# Fitting a helical minibinder to NlpE

How can a helix satisfy a surface where nonpolar side chains lie among charges and exposed backbone? This site on the copper resistance protein NlpE, from Bacteroidota, consists largely of loops and poses that problem. Covering nonpolar groups is favorable, but polar groups that lose their water need new partners.

Target sequence: MKNKIILLVCTSLFFFSCKKEMKKEDVKADSIAIAVGETTATDMHNSQNSLDWQGTYKGITPCANCEGIETEVVLNKDMTFIIKTKYLGKGDPKTFEEKGTFVWDKTGGIISLKELKDKPNQYKVGENTLTQLDMEGKVIIGDSARMYILKK

Starting binder, 77 residues: NQQEEENEHRVHQLADRFLLRHQRLFDRVRKNGGLRAYKRLKKRTFRIVRREYYRKLRRRRRRRRRRRRRGRRRRRR

Modelled complex:
Amino acid sequence: MKNKIILLVCTSLFFFSCKKEMKKEDVKADSIAIAVGETTATDMHNSQNSLDWQGTYKGITPCANCEGIETEVVLNKDMTFIIKTKYLGKGDPKTFEEKGTFVWDKTGGIISLKELKDKPNQYKVGENTLTQLDMEGKVIIGDSARMYILKK
Amino acid sequence: NQQEEENEHRVHQLADRFLLRHQRLFDRVRKNGGLRAYKRLKKRTFRIVRREYYRKLRRRRRRRRRRRRRGRRRRRR
Repeated sequence: MKNKIILLVCTSLFFFSCKKEMKKEDVKADSIAIAVGETTATDMHNSQNSLDWQGTYKGITPCANCEGIETEVVLNKDMTFIIKTKYLGKGDPKTFEEKGTFVWDKTGGIISLKELKDKPNQYKVGENTLTQLDMEGKVIIGDSARMYILKK
Repeated sequence: NQQEEENEHRVHQLADRFLLRHQRLFDRVRKNGGLRAYKRLKKRTFRIVRREYYRKLRRRRRRRRRRRRRGRRRRRR
């Protein structure tokens, strides 16, 4: 069957020619588009530039002398915050309110509430979450860690 | 009154800060002794923090009174 071998050679030449021309143009265009995409500095993805961090976060955090601290943190796009706290189970339902500005750390993953002094003022920003950090800015570890997460 | 409320709020904040700073200790106490032991440690912490706060406040008031008395004595001729 010599005709079968000749047919395979012709098919290979046709496919190889078509493939070369299409590959050359497609590869060139794709390479340019990829190179442009890589130069846009899109490899810096963090909470600040990638998450919808604006809004109101709520939770109940641990309290030394009450049932819990009802905590609300509002983050605005203008870099202002409002924090409201209410001590639960004390028979005094007073809400304490503080306002100020916040700043991102160098990673774009942590915020600091600048006006809060001598108390916890740092939060790790996640997807619809604020996680309160300790007095040294470190993640709280252990069984009670989940109690320091505020949710949107 | 407003001053008393501010002092008590500050005591609560200091006690909550202590709880956070020593969170591993409190977790360990809860694990080993249960909720009752955990609550006892929190109450003890609050009492200690409150006592130290008002002790410092009393010392500041005594120092201020001494300075005012010294100021009056310097003005006498």

All structures and binding outcomes here are model predictions, and experiments might tell a different story. Each step modifies the current lead, initially the starting binder, whose first helix supplies most of the interface.

## Gln13→Asp / Arg17→Lys / Phe46→Leu

What follows from shortening side chains on both helices?

Predicted affinity falls sharply, and the starting binder stays. Originally, Arg17 hydrogen-bonds to the backbone of target Asp118 and rests against target Met135, Phe46 meets target Asn65, and Gln13 grazes target Glu98. Aspartate might repel that glutamate, but the variant cannot be placed reliably, and no single substitution can be blamed.

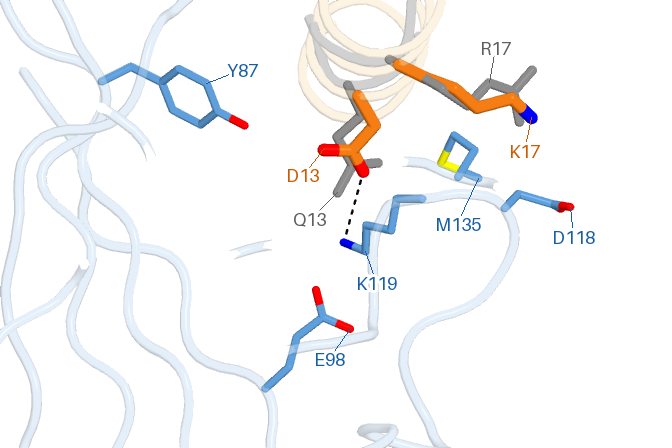
Arg17→Lys / Gln13→Asp near target Glu98, Asp118 and Met135, with old side chains gray, new ones orange and target residues blue. These views use one predicted model apiece and draw its polar contacts as dashes; a bond that most other predictions lack is treated as absent in the text.

## Leu19→Ala

Can a methyl group replace this first-helix leucine?

The variant is predicted to bind far more weakly and is dropped. Leu19 lies against target Pro62 and Cys63, whereas alanine yields no dependable complex. This isolated substitution suggests that the loop needs leucine's nonpolar reach.

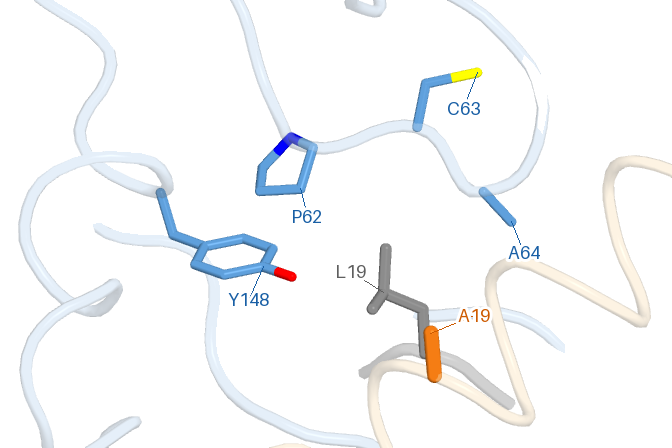
Leu19→Ala, overlaid on the earlier pose, near target Pro62, Cys63 and Ala64.

## Arg17→Met / Arg21→Lys / Thr45→Asn

What happens when two first-helix arginines and a second-helix threonine are replaced?

This design ranks higher and becomes the current lead. Met17 trades arginine's backbone hydrogen bond for contact along target Asp118, Lys119 and Pro120, still touching target Met135. Lys21 loses arginine's contact with that methionine, and position 45 has no lasting partner before or after. Elsewhere, Leu19 reaches target Ala64, while Arg10 loses its salt bridge to target Asp118. Flexible, nonpolar Met17 plausibly suits the proline and methionine opposite it, though its contribution is not isolated.

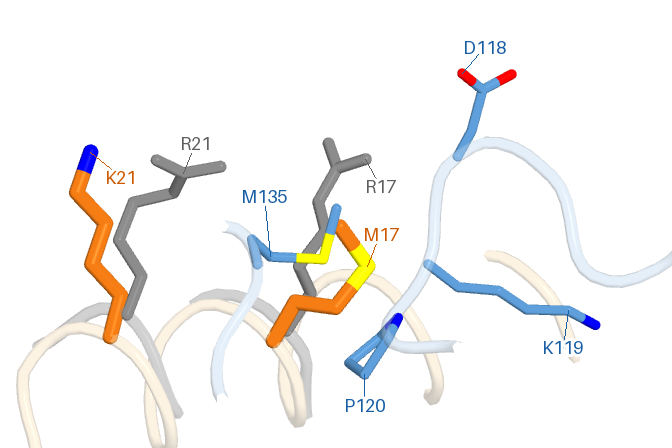
Arg17→Met / Arg21→Lys near target Asp118, Lys119, Pro120 and Met135.

## Arg10→Ile / Lys39→Met / Lys42→Leu

How does the binder fare with three positive side chains made nonpolar?

It is far inferior by the score and is set aside. Arg10's hydrogen bond to the backbone of target Asp118 disappears, as does Lys39's faint contact with target Glu67. Leu42 still meets target Ala64 but cannot reproduce lysine's bond to the backbone of target Cys63. Any of these losses could contribute.

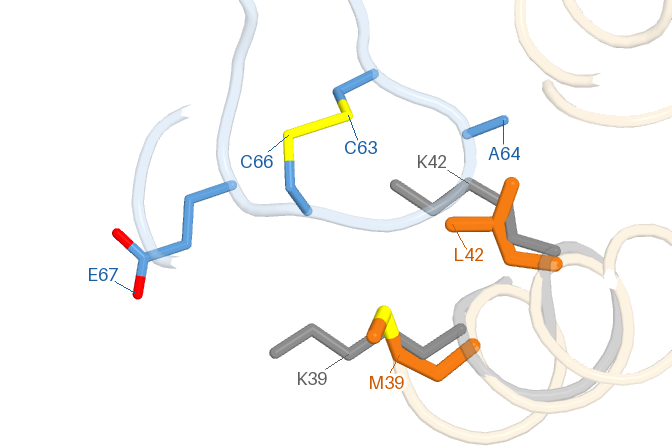
Lys42→Leu / Lys39→Met near target Cys63, Ala64 and Glu67.

## Lys42→Ile

What if only this second-helix lysine becomes nonpolar?

Predicted affinity falls steeply, so Lys42 stays. Isoleucine keeps the contact with target Ala64 but has no side-chain donor for the backbone of target Cys63. That hydrogen bond appears important, and its loss could also explain the preceding step.

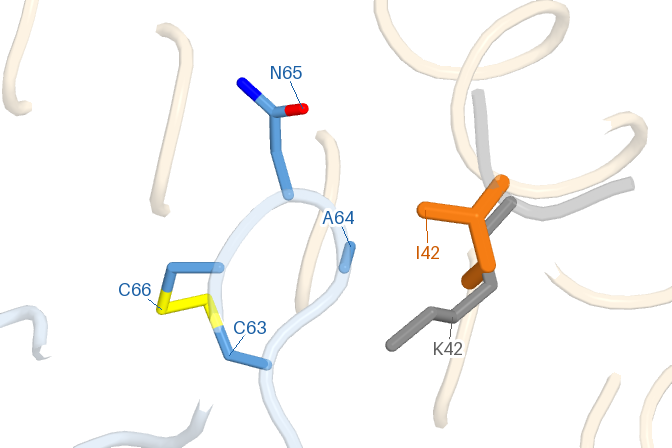
Lys42→Ile near target Cys63, Ala64, Asn65 and Cys66.

## Arg77→Gln

Does the charge on the binder's terminal side chain matter?

The ranking is essentially unchanged, and Arg77 remains. Neither residue engages NlpE persistently from this loop position.

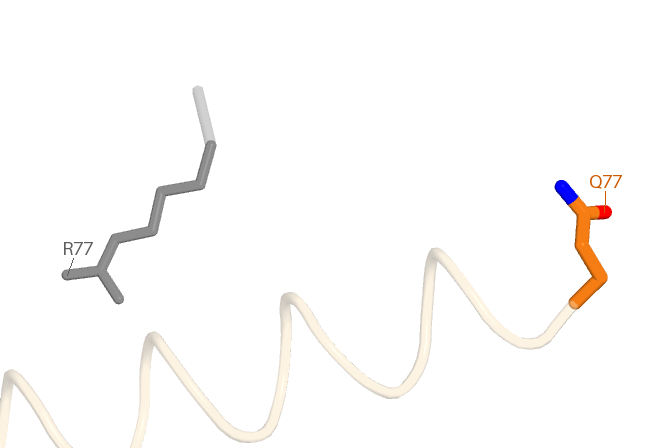
Arg77→Gln, with the old binder overlaid on the new pose and no target residue nearby.

## Ala15→Tyr / Met17→Tyr / Asp27→Thr

How does the first helix respond to two tyrosines and a threonine?

The variant ranks far lower and is discarded. In the current lead, Ala15 skims target Ala64, Met17 covers the patch around target Pro120, and Asp27 hydrogen-bonds to target Asp143 and Ser144. The rings may crowd the interface, or threonine may fail to replace the carboxylate. Without a trustworthy bound structure, the cause stays open.

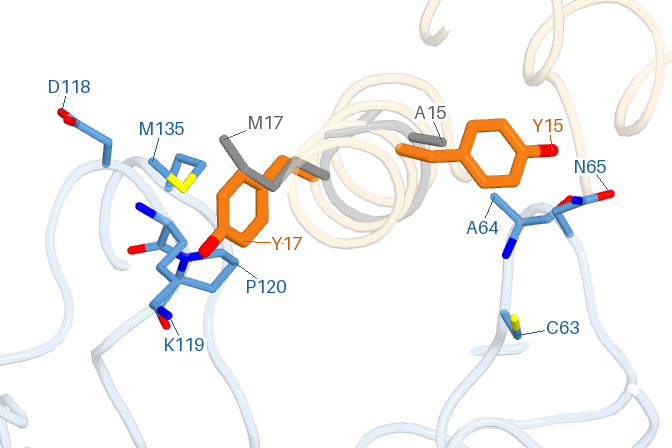
Met17→Tyr / Ala15→Tyr, overlaid on the earlier pose, near target Ala64, Pro120 and Met135.

## Leu19→Ser / Asp27→Arg

What comes of pairing a small polar residue with a charge reversal?

The pair is predicted to weaken binding greatly and is not kept. No reliable arrangement emerges. Serine lacks the bulk that Leu19 lays over target Pro62, Cys63 and Ala64, and arginine's side chain cannot accept the backbone hydrogen bonds that Asp27 receives from target Asp143 and Ser144. Given the alanine result, losing Leu19 might suffice.

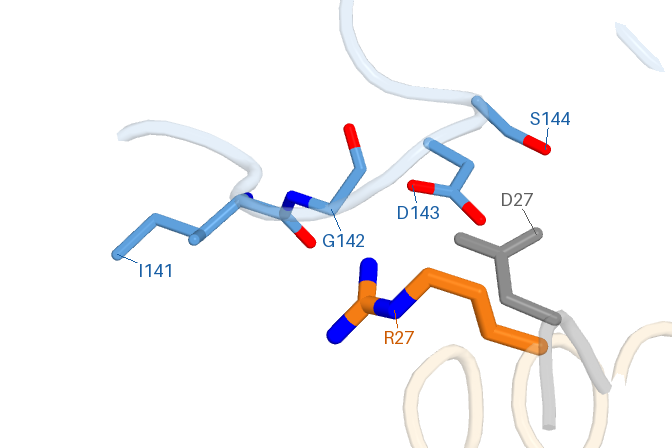
Asp27→Arg, overlaid on the earlier pose, near target Gly142, Asp143 and Ser144.

## His9→Lys / Gln13→Glu / Lys42→Arg

What do new first-helix charges and a second-helix arginine achieve?

Predicted affinity holds about level, and the current lead stands. Arg42 preserves lysine's contacts with target Cys63 and Ala64, consistent with a need for a hydrogen-bond donor. Lys9, like histidine, touches target Phe96, but sits near positive target Lys119. Glu13 turns a glancing contact with that lysine into a salt bridge while approaching negative target Glu98. Attraction and repulsion may cancel.

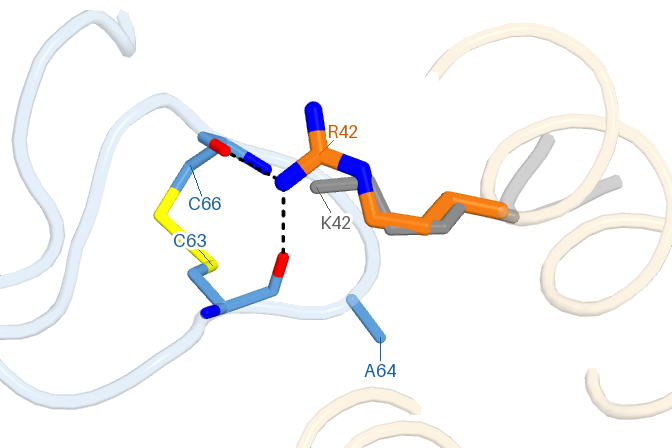
Lys42→Arg near target Cys63, Ala64 and Cys66.

## Glu4→His

Does replacing an acid near the start of the first helix change anything?

The two designs rank about equally, so Glu4 stays. Neither side chain has a stable partner on NlpE.

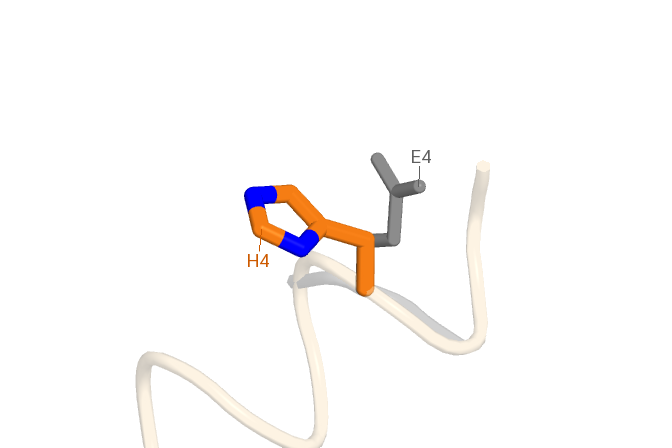
Glu4→His, with no target residue close enough to show.

## Glu5→Lys / Arg10→Tyr / Asp16→Thr

What if one first-helix charge is reversed and two are removed?

The design is far inferior by the score and goes no further. Glu5 normally pairs with target Lys94, and Arg10 bonds to the backbone of target Asp118. Asp16 touches target Ile69 while hydrogen-bonding to target Tyr87 and the backbone of target Ala64. The variant's placement is uncertain, but repulsion between lysines and disruption of Asp16's bonds are both plausible.

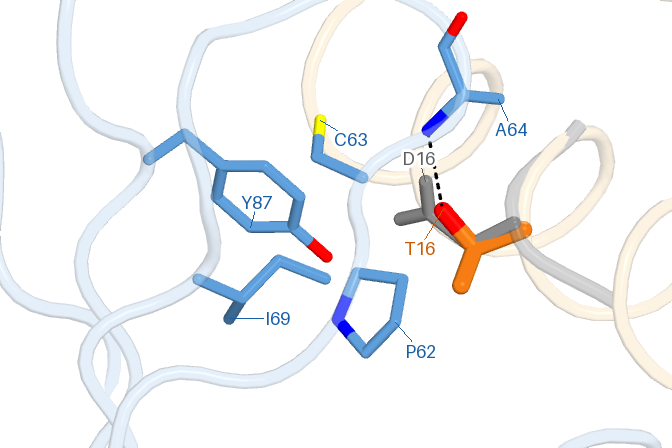
Asp16→Thr near target Ala64, Ile69 and Tyr87.

## Leu20→Tyr / Arg24→Ser / Asp27→Phe

How do two aromatics and a serine fare late in the first helix?

Predicted binding is much weaker, leaving the current lead in place. Leu20 nestles among target Pro120, Asp134, Ile140 and Tyr148, where tyrosine may be too large. Arg24 only brushes target Ile141, while phenylalanine cannot make Asp27's bonds to target Asp143 and Ser144. No convincing complex is available to separate these effects.

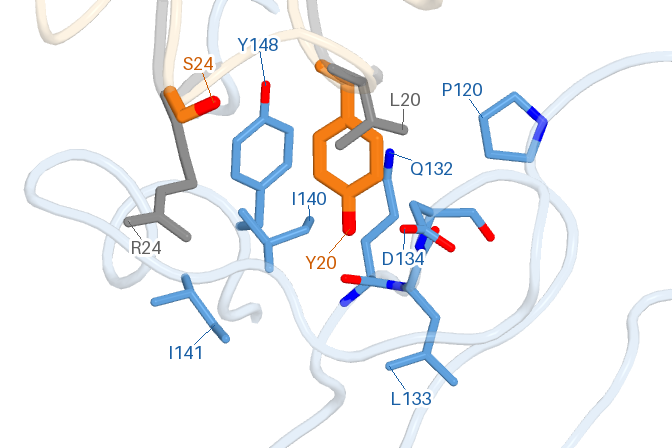
Leu20→Tyr / Arg24→Ser, overlaid on the earlier pose, near target Pro120, Ile140, Ile141 and Tyr148.

## Met17→Trp / Leu20→Gly / Phe46→Trp

What results from enlarging two side chains and deleting another?

The variant ranks lower and is not adopted. Trp17 retains target Pro120 and Met135 but loses target Asp118 and Lys119. Gly20 scarcely reaches target Ile140 and Tyr148, and Trp46 keeps phenylalanine's contact with target Asn65. The binder shifts, gaining contacts such as His12 with target Lys90, but these apparently do not compensate. Glycine may also destabilize the helix.

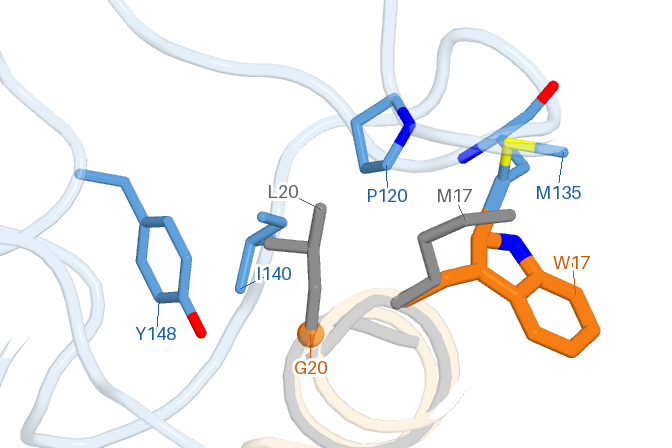
Met17→Trp / Leu20→Gly, with the old binder overlaid on the new pose, near target Pro120, Met135, Ile140 and Tyr148.

## His12→Ser / Arg68→Gly

What does a smaller residue in each helix do?

Predicted affinity rises, and both substitutions enter the current lead. Ser12 touches target Tyr87 as histidine does, and binder position 68 has no persistent contact in either form. The contacts do not explain this gain.

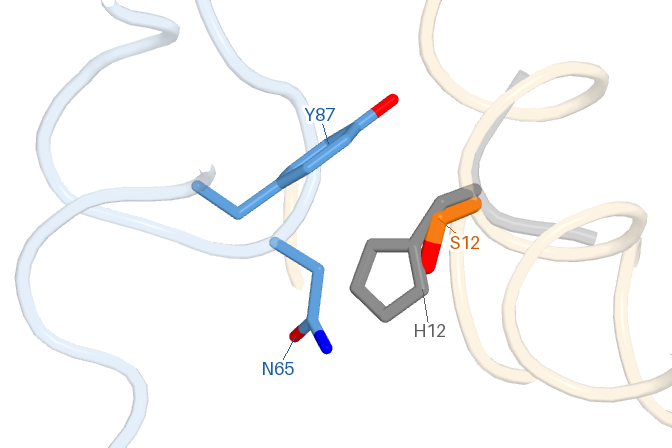
His12→Ser near target Asn65 and Tyr87.

## Arg10→Lys

Can lysine stand in for this first-helix arginine?

The ranking hardly moves, and Arg10 is retained. Lysine loses the hydrogen bond to the backbone of target Asp118, suggesting that this bond contributes little.

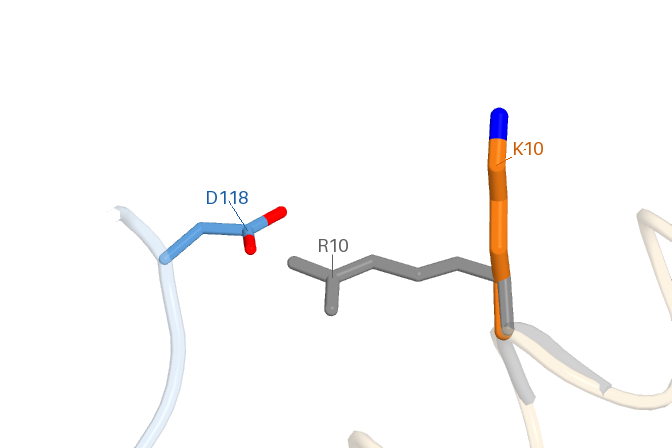
Arg10→Lys near target Asp118.

## His9→Ile / Asp16→Phe

What happens when two polar first-helix residues turn hydrophobic?

The variant is predicted to bind far more weakly and is dropped. It has no well-defined bound position. His9 ordinarily lies against target Tyr87 and Phe96, while Asp16 links target Ala64 and Tyr87 through hydrogen bonds. Phenylalanine adds bulk without that bonding ability, a likely cost, although Ile9 may share responsibility.

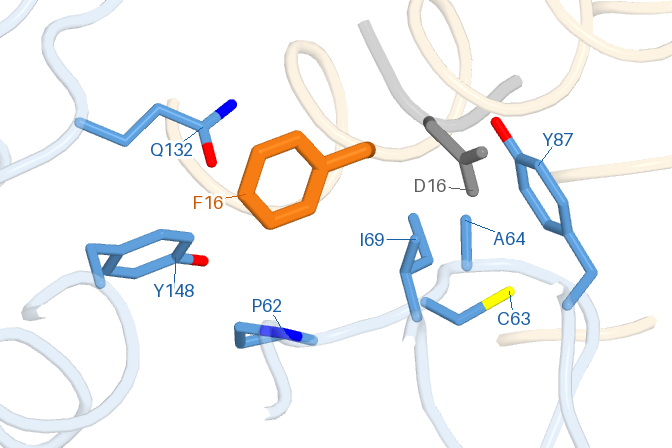
Asp16→Phe near target Ala64, Ile69 and Tyr87.

## Leu20→Ala

What is the effect of trimming this first-helix leucine to a methyl group?

The substitution is predicted to strengthen binding and joins the current lead. Ala20 keeps target Ile140 and Tyr148 while releasing target Pro120 and Asp134. Lys21 gains a salt bridge to target Glu136, and Arg10 settles against target Asp118. Gln23 exchanges its hydrogen bond to the backbone of target Ile141 for one to target Tyr148. Alanine may let its neighbors seat better while supplying nonpolar contact and helix stability that glycine lacks.

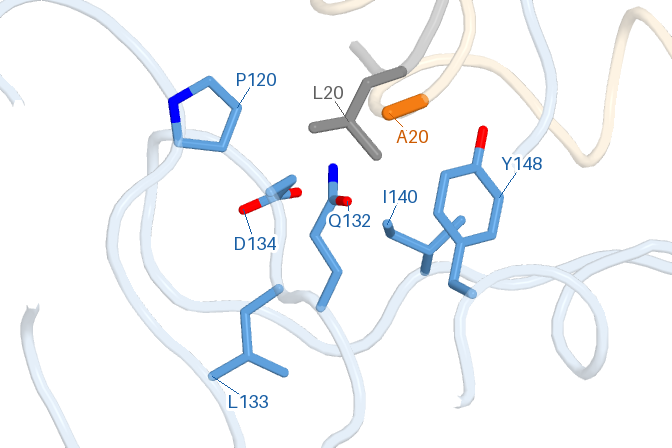
Leu20→Ala near target Pro120, Asp134, Ile140 and Tyr148.

## Glu5→Ile / Asp27→Glu

What if one first-helix acid becomes nonpolar and another grows longer?

The design ranks far lower, so neither substitution is kept. Ile5 touches target Lys94 and Phe96 but forfeits the salt bridge to that lysine. Glu27 still hydrogen-bonds to target Ser144, yet loses the backbone bonds to target Asp143 and Ser144 and brings its charge near that aspartate. The extra length probably fits this loop poorly, though the lost salt bridge may matter too.

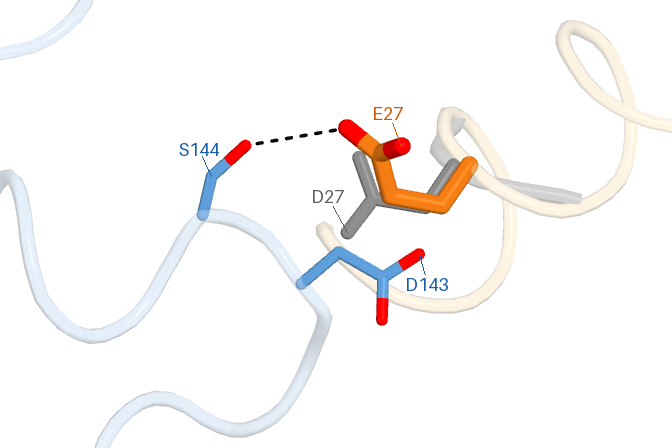
Asp27→Glu, with the old binder overlaid on the new pose, near target Asp143 and Ser144.

## Phe46→Tyr

Does a hydroxyl on this second-helix ring make a difference?

Predicted affinity is about the same, and Phe46 stays. Both rings rest against target Asn65. Binder Ser12 gains a hydrogen bond to that asparagine without evident benefit.

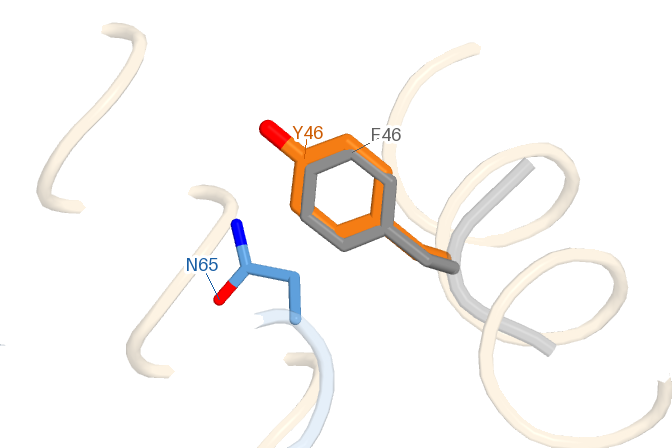
Phe46→Tyr near target Asn65.

## What NlpE asks of a binder

The best design carries Arg17→Met / Arg21→Lys / Thr45→Asn, His12→Ser / Arg68→Gly and Leu20→Ala. It is far superior to the starting binder by the score.

Final sequence: NQQEEENEHRVSQLADMFLAKHQRLFDRVRKNGGLRAYKRLKKRNFRIVRREYYRKLRRRRRRRRRRGRRGRRRRRR

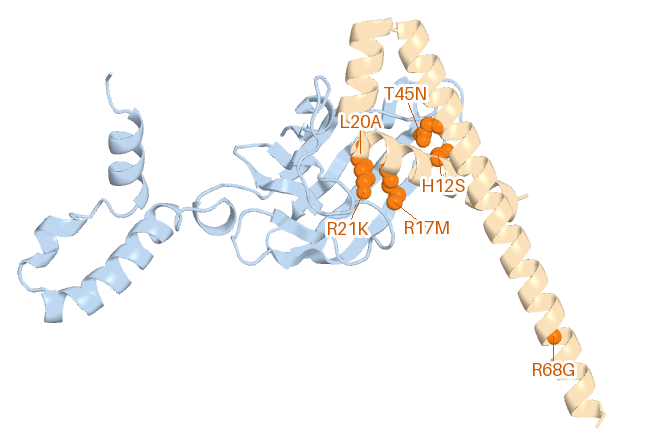
The whole final complex, with the target pale blue, the binder pale orange and side chains that differ from the start as orange spheres.

The predictions most clearly favor leucine at binder position 19, covering target Pro62, Cys63 and Ala64, and a long hydrogen-bond donor at 42, lysine or probably arginine, for the backbone of target Cys63. At 20, they prefer alanine to leucine against target Ile140 and Tyr148.

Less directly, combined substitutions support aspartate at 16 for target Ala64 and Tyr87, aspartate at 27 for target Asp143 and Ser144, and glutamate at 5 for target Lys94. They also favor flexible, nonpolar methionine at 17, over target Pro120 and Met135, and are compatible with serine at 12. Binder positions 4 and 77 appear tolerant, as do 10 and 46 toward conservative replacements.

The predictions argue against shrinking Leu19 or making position 42 nonpolar. With less certainty about individual causes, they also discourage aromatic bulk at 17 or 20, glycine at 20, and replacing the acids at 5, 16 and 27, even with glutamate in place of Asp27.